Interviewer: The site on HoxW, a soluble hydrogenase processing peptidase from Pseudomonadota, mixes greasy side chains with charged ones. How does a small helical binder cover the former while accommodating the latter?

The target is: MNARIVLLALGNPERGDDGAGPAVAARLRGRLPAGVALRLCDGDLLGQIETWRDLEALVCVDASAPQGEPGRIRRLDPGADGLFRDISLTSSHGFGLAEALGLARTLGLAPPRVVVYALEGSRFTPGAPLSGAVAAALDGLAARLLDELVRLAAKAPARS

The starting binder, our first template, is: MKKISKEKQRIADKAIEKFEAFEERSIKRFKKTAPDDEDLERRLRKLEKIAEKFEKFIDRFLKN

Designer: It uses two helices. The first lies against target G94, F95, E99, T106 and L107. The second reaches target leucines including L46 and L103, and forms a salt bridge with target E50. Every structure and outcome here is a computed prediction, with no laboratory measurement behind it.

Interviewer: Does R60Q/F61E cost us any binding?

Designer: Yes, the predicted loss is large. Binder R60 pairs with target E50, and F61 rests on target L107. The candidate has no reliable pose, but removing a positive charge and adding a negative one near E50 is plausibly unfavorable.

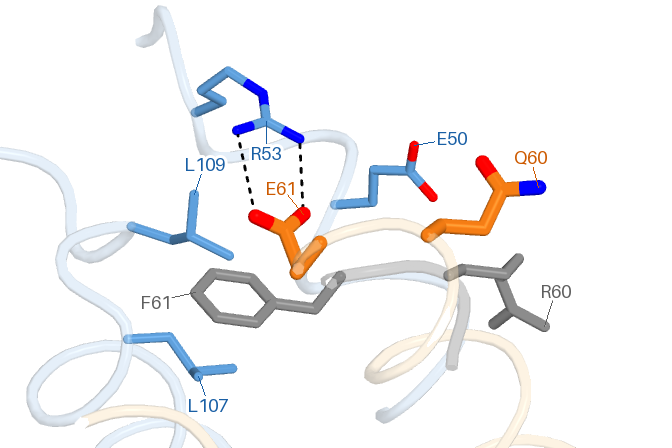
R60Q/F61E near target E50, R53, L107 and L109, with old side chains gray, new ones orange and target residues blue. Dashes in these pictures mark polar contacts in a single prediction; only those that persist from model to model count as bonds in the text.

Interviewer: Would A15Q/F57K disrupt binding?

Designer: Yes, severely, in the prediction. Binder A15 touches target L107, while F57 spans target I49, E50, L107 and L109. Polar replacements probably suit this oily patch poorly, though their placement is uncertain.

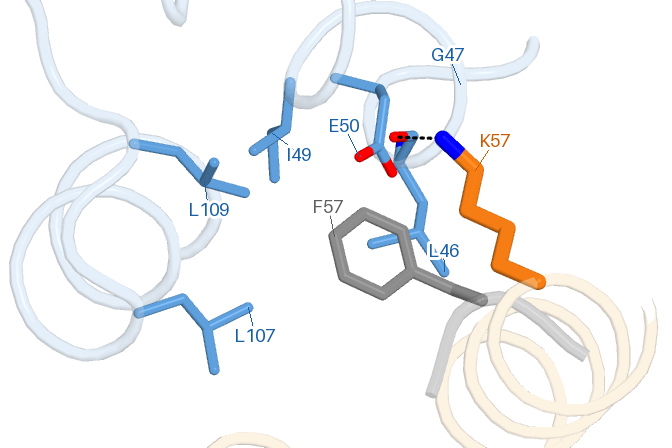
F57K beside target L46, I49, E50, L107 and L109.

Interviewer: Can I order A15M/F57A without worrying about binding?

Designer: No, expect a steep drop, again without a trustworthy pose. Alanine could leave a hollow where the ring sits, and methionine could crowd target L107.

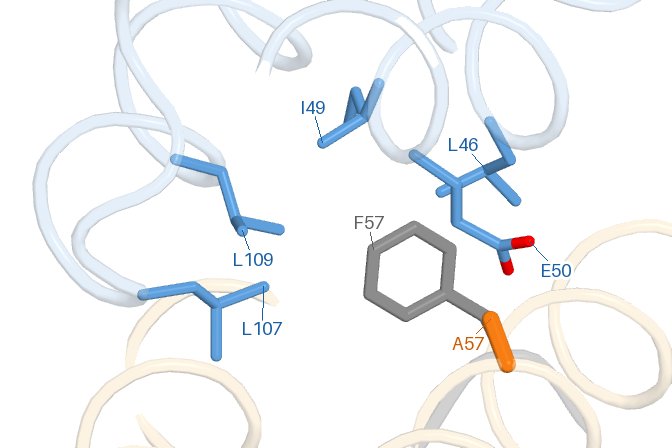
F57A overlaid on the template's pose, with target L46, I49, E50 and L107.

Interviewer: Does K18F/E24K weaken the interaction?

Designer: No, the modelled interaction tightens greatly, and this becomes the template. Binder K18 leans on target T106, whereas F18 covers target E99, G102 and L103. Glycine has no side chain, so it probably leaves room for a flat ring. Position 24 makes no lasting contact, although its contribution isn't separated.

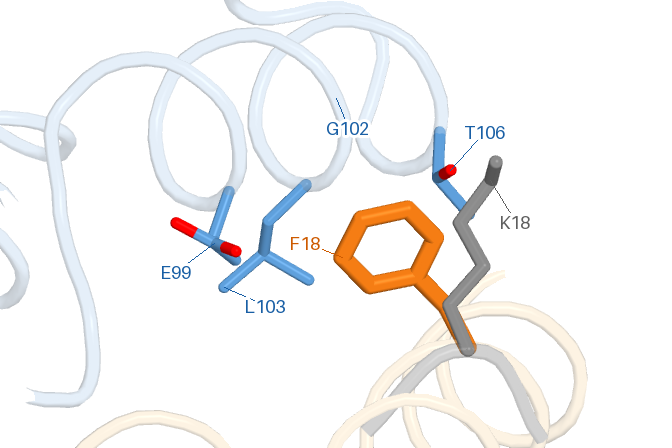
K18F among target E99, G102, L103 and T106.

Interviewer: Should F54G/N64D be avoided?

Designer: Yes, predicted binding drops. Binder F54 lies against target L46 and L103; glycine only grazes L46 and may also loosen the helix. Other binder rings pick up L103, apparently without compensating. D64 loses a faint contact with target R53.

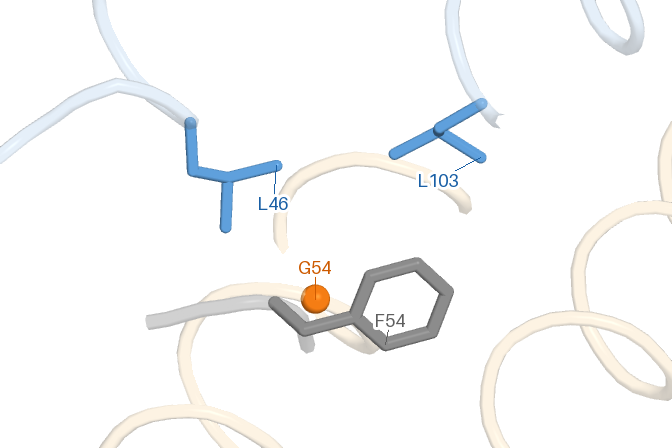
F54G facing target L46 and L103.

Interviewer: Does F18W/R60Q reduce the binder's hold?

Designer: Yes, the computed hold is reduced. Tryptophan keeps the phenylalanine's contacts and adds target F95, but Q60 gives up the bridge to target E50, and binder F54 leaves target L46. Either edit could be responsible.

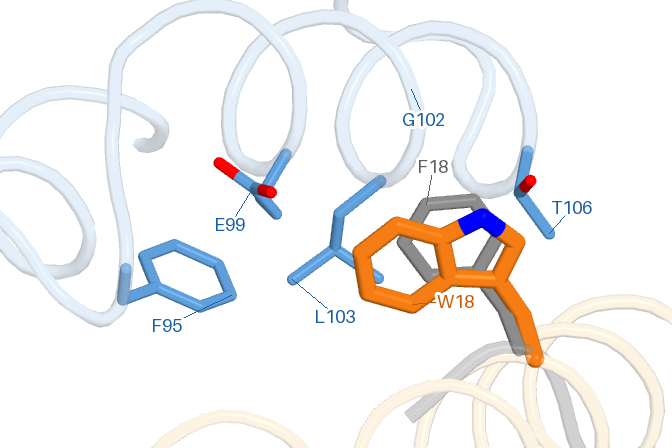
F18W with target F95, E99, G102 and L103.

Interviewer: Is there a binding cost to F18K/F22M?

Designer: Yes, a large one is predicted. Binder K18 hydrogen-bonds to target T106 but abandons the ring's patch. F22 covers target G94, F95 and E99, while methionine keeps only E99. One hydrogen bond seems poor payment for so much buried surface.

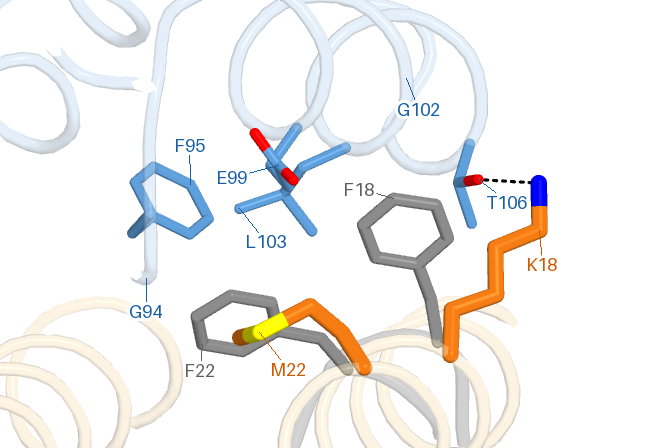
F18K/F22M near target G94, F95, E99, G102 and T106.

Interviewer: Would F18L/K56R disturb binding?

Designer: Yes, modelled binding suffers. Leucine retains target G102 but misses E99 and L103, and binder I50 loses target G94. Position 56 has no stable contact either way. I infer that position 18 needs breadth as well as greasiness.

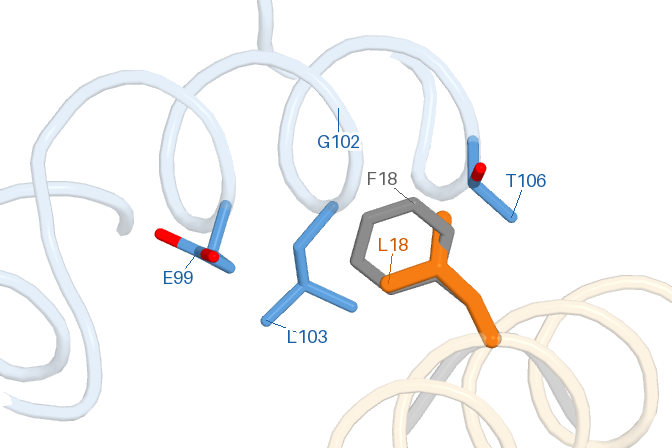
F18L beside target E99, G102 and L103.

Interviewer: Is I11R/I50L safe to order?

Designer: Yes, binding is expected to improve, and both edits join the template. Binder R11 keeps isoleucine's contact with target L107 and adds a hydrogen bond to its backbone. Binder L50 stays on target F95 while leaving G94, and F57 gains target L46.

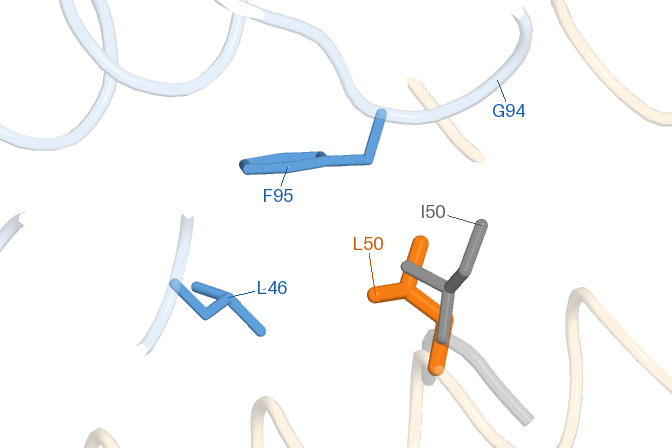
I50L near target L46, G94 and F95.

Interviewer: Does R11K/L50I weaken the interaction?

Designer: No, the predicted interaction is essentially unaffected, so the template stays. Lysine lies on target L107 without the hydrogen bond, and isoleucine still meets target F95. That suggests the previous gain owes more to a long, basic residue at 11 than to that bond or to leucine.

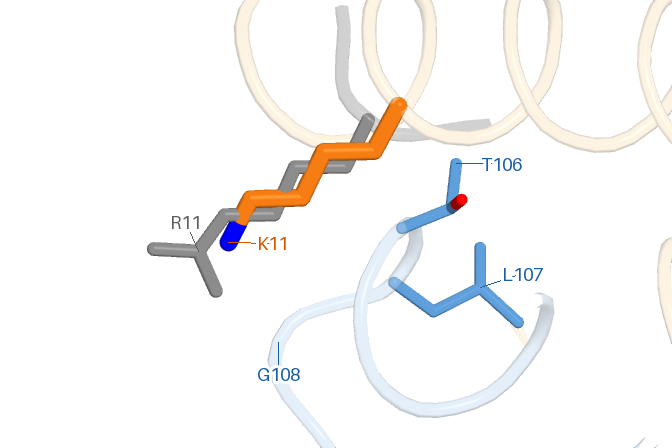
R11K alongside target T106, L107 and G108.

Interviewer: Should we avoid F19Q/F57Y?

Designer: Yes, computed binding falls sharply. Binder F19 sits against target F95, which glutamine hardly reaches. Tyrosine at 57 keeps target L46, I49 and L107 but loses E50 and L103. Both edits add polarity to a greasy surface, which may explain the fall.

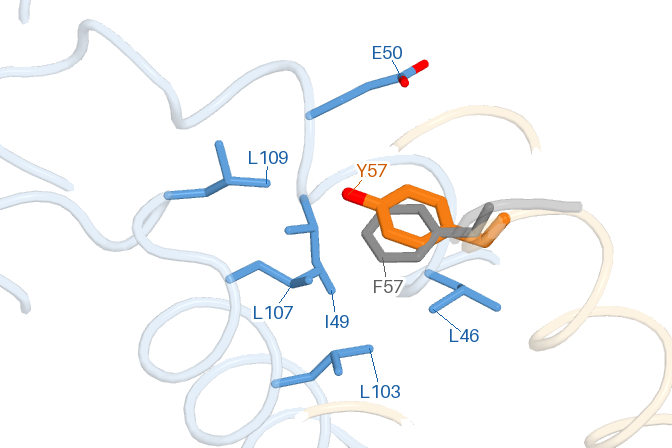
F57Y among target L46, I49, E50, L103 and L107.

Interviewer: Does I58V/F61E loosen the hold?

Designer: Yes, greatly, in the model. Binder F61 covers target L107 and L109. Glutamate instead bridges to target R53, but sits close to the like charge of E50. Valine loses isoleucine's slight touch on L107. The new bridge apparently cannot offset the repulsion and lost packing.

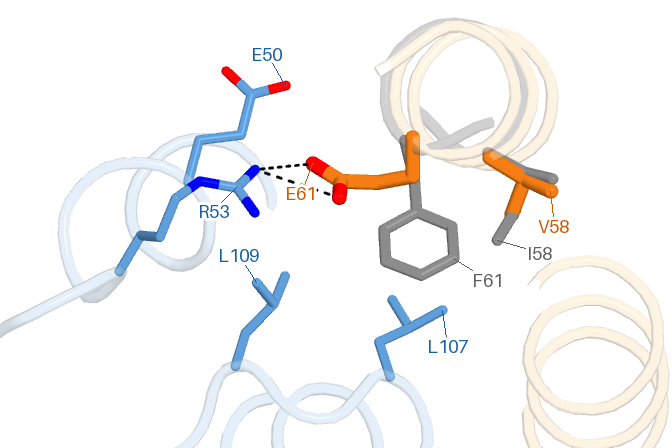
I58V/F61E near target E50, R53, L107 and L109.

Interviewer: Does M1N/A15G cost us anything?

Designer: No, it gains predicted binding and becomes the template. Binder A15 presses on target L107, whereas glycine just brushes L103, T106 and L107. R11 loses its backbone hydrogen bond, and position 1 stays clear of the target. The contacts don't explain the gain; perhaps glycine lets the helix settle closer.

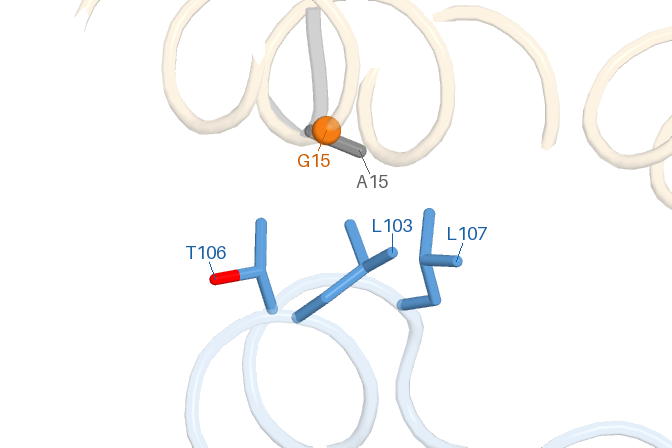
A15G opposite target L103, T106 and L107.

Interviewer: Would L50H/R60Y disrupt binding?

Designer: Yes, binding is predicted to weaken. Binder L50 touches target L46 and F95; histidine keeps only F95, and binder F57 also loses L46. Tyrosine rests against target E50 but cannot replace arginine's charge pairing.

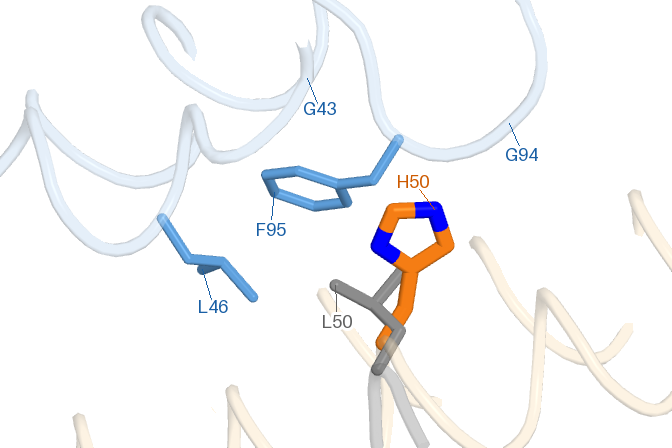
L50H beside target L46, G94 and F95.

Interviewer: Can I order P35K/F57L without losing binding?

Designer: Yes, predicted binding holds steady, though the template stays. Leucine keeps target L46 and E50 while releasing I49 and L107. Binder position 35 remains off the interface, and binder K53 gains a salt bridge with target D44. So a ring at 57 seems dispensable, at least with these accompanying changes.

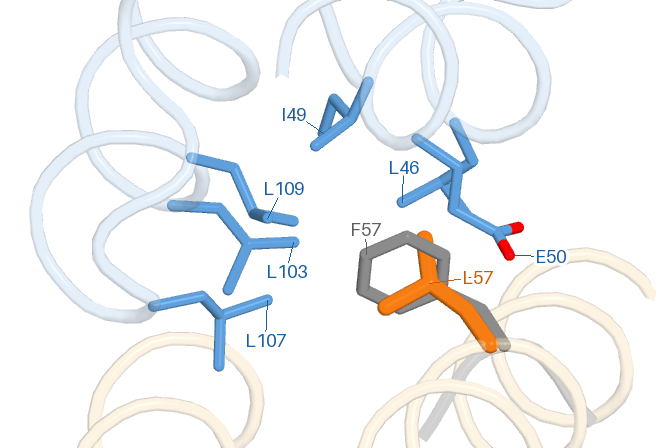
F57L with target L46, I49, E50 and L107.

Interviewer: Does G15A/F19L weaken the interaction?

Designer: Yes, the modelled interaction is much weaker. Alanine restores packing on target L107, and leucine, like phenylalanine, meets target F95, so the contacts reveal little. The added methyl may hold the helix away, or leucine may fit less well than a ring.

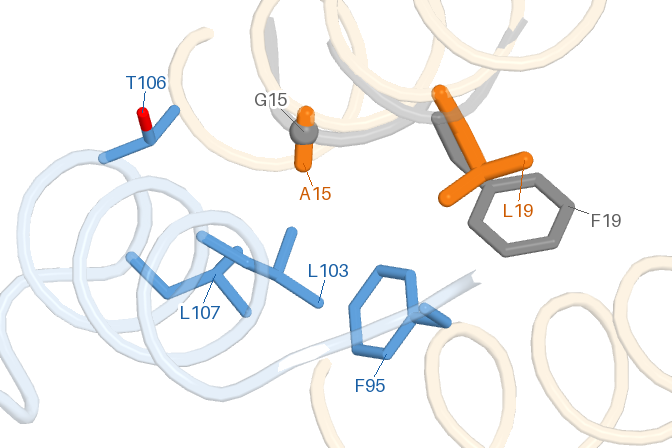
G15A/F19L near target F95, L103, T106 and L107.

Interviewer: Should F22Y/F57Y be avoided?

Designer: Yes, expected binding drops. Both tyrosines keep the phenylalanines' contacts, and binder Y22 adds hydrogen bonds to the backbone of target G94 and F95. The contacts don't account for the loss, but burying a hydroxyl can cost more than it returns, and both candidates with Y57 fare worse.

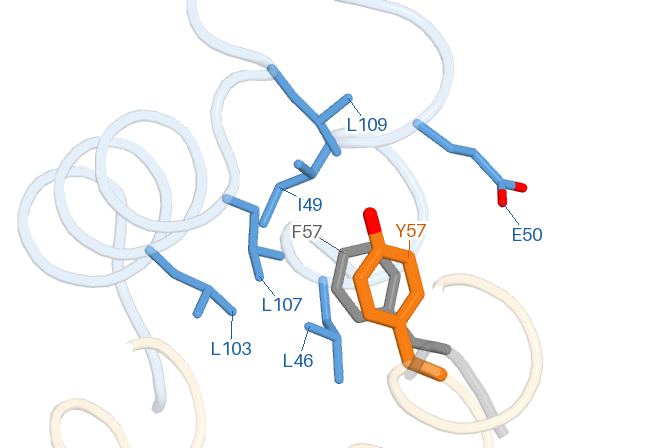
F57Y against target L46, I49, E50 and L107.

Interviewer: Which design is best overall?

Designer: The template carrying M1N/I11R/A15G/K18F/E24K/I50L. It has a confidently modelled interface and is predicted to bind far better than the start.

Its sequence is: NKKISKEKQRRADKGIEFFEAFEKRSIKRFKKTAPDDEDLERRLRKLEKLAEKFEKFIDRFLKN

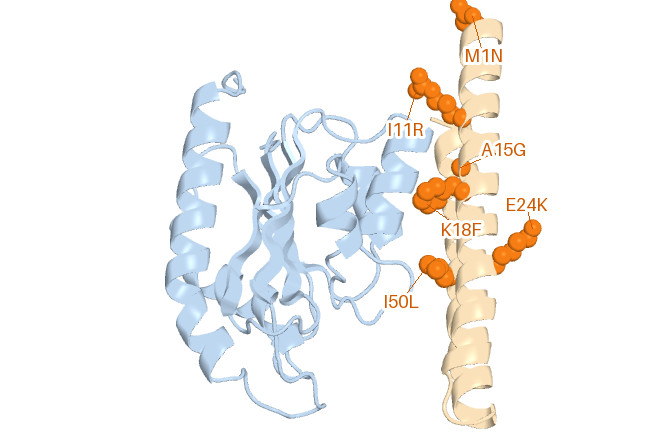
The final complex, with the target pale blue, the binder pale orange and side chains that differ from the start as orange spheres.

Interviewer: What does this target want from a binder?

Designer: The predictions favor a broad nonpolar face with charges at its rim, although paired edits leave individual credit uncertain. On the binder's first helix, that means F18 over target G102 and L103, and F19 and F22 around target F95. They also favor glycine at 15, and arginine or lysine at 11 beside target L107.

On the second helix, they favor leucine or isoleucine at 50, F54 and F61 against the target's leucines, phenylalanine or possibly leucine at 57, and R60 paired with target E50. They discourage shrinking these anchors drastically, adding polar groups at 19 or 57, and placing an acid at 61. An extra hydrogen bond or salt bridge is no reason to surrender nonpolar coverage.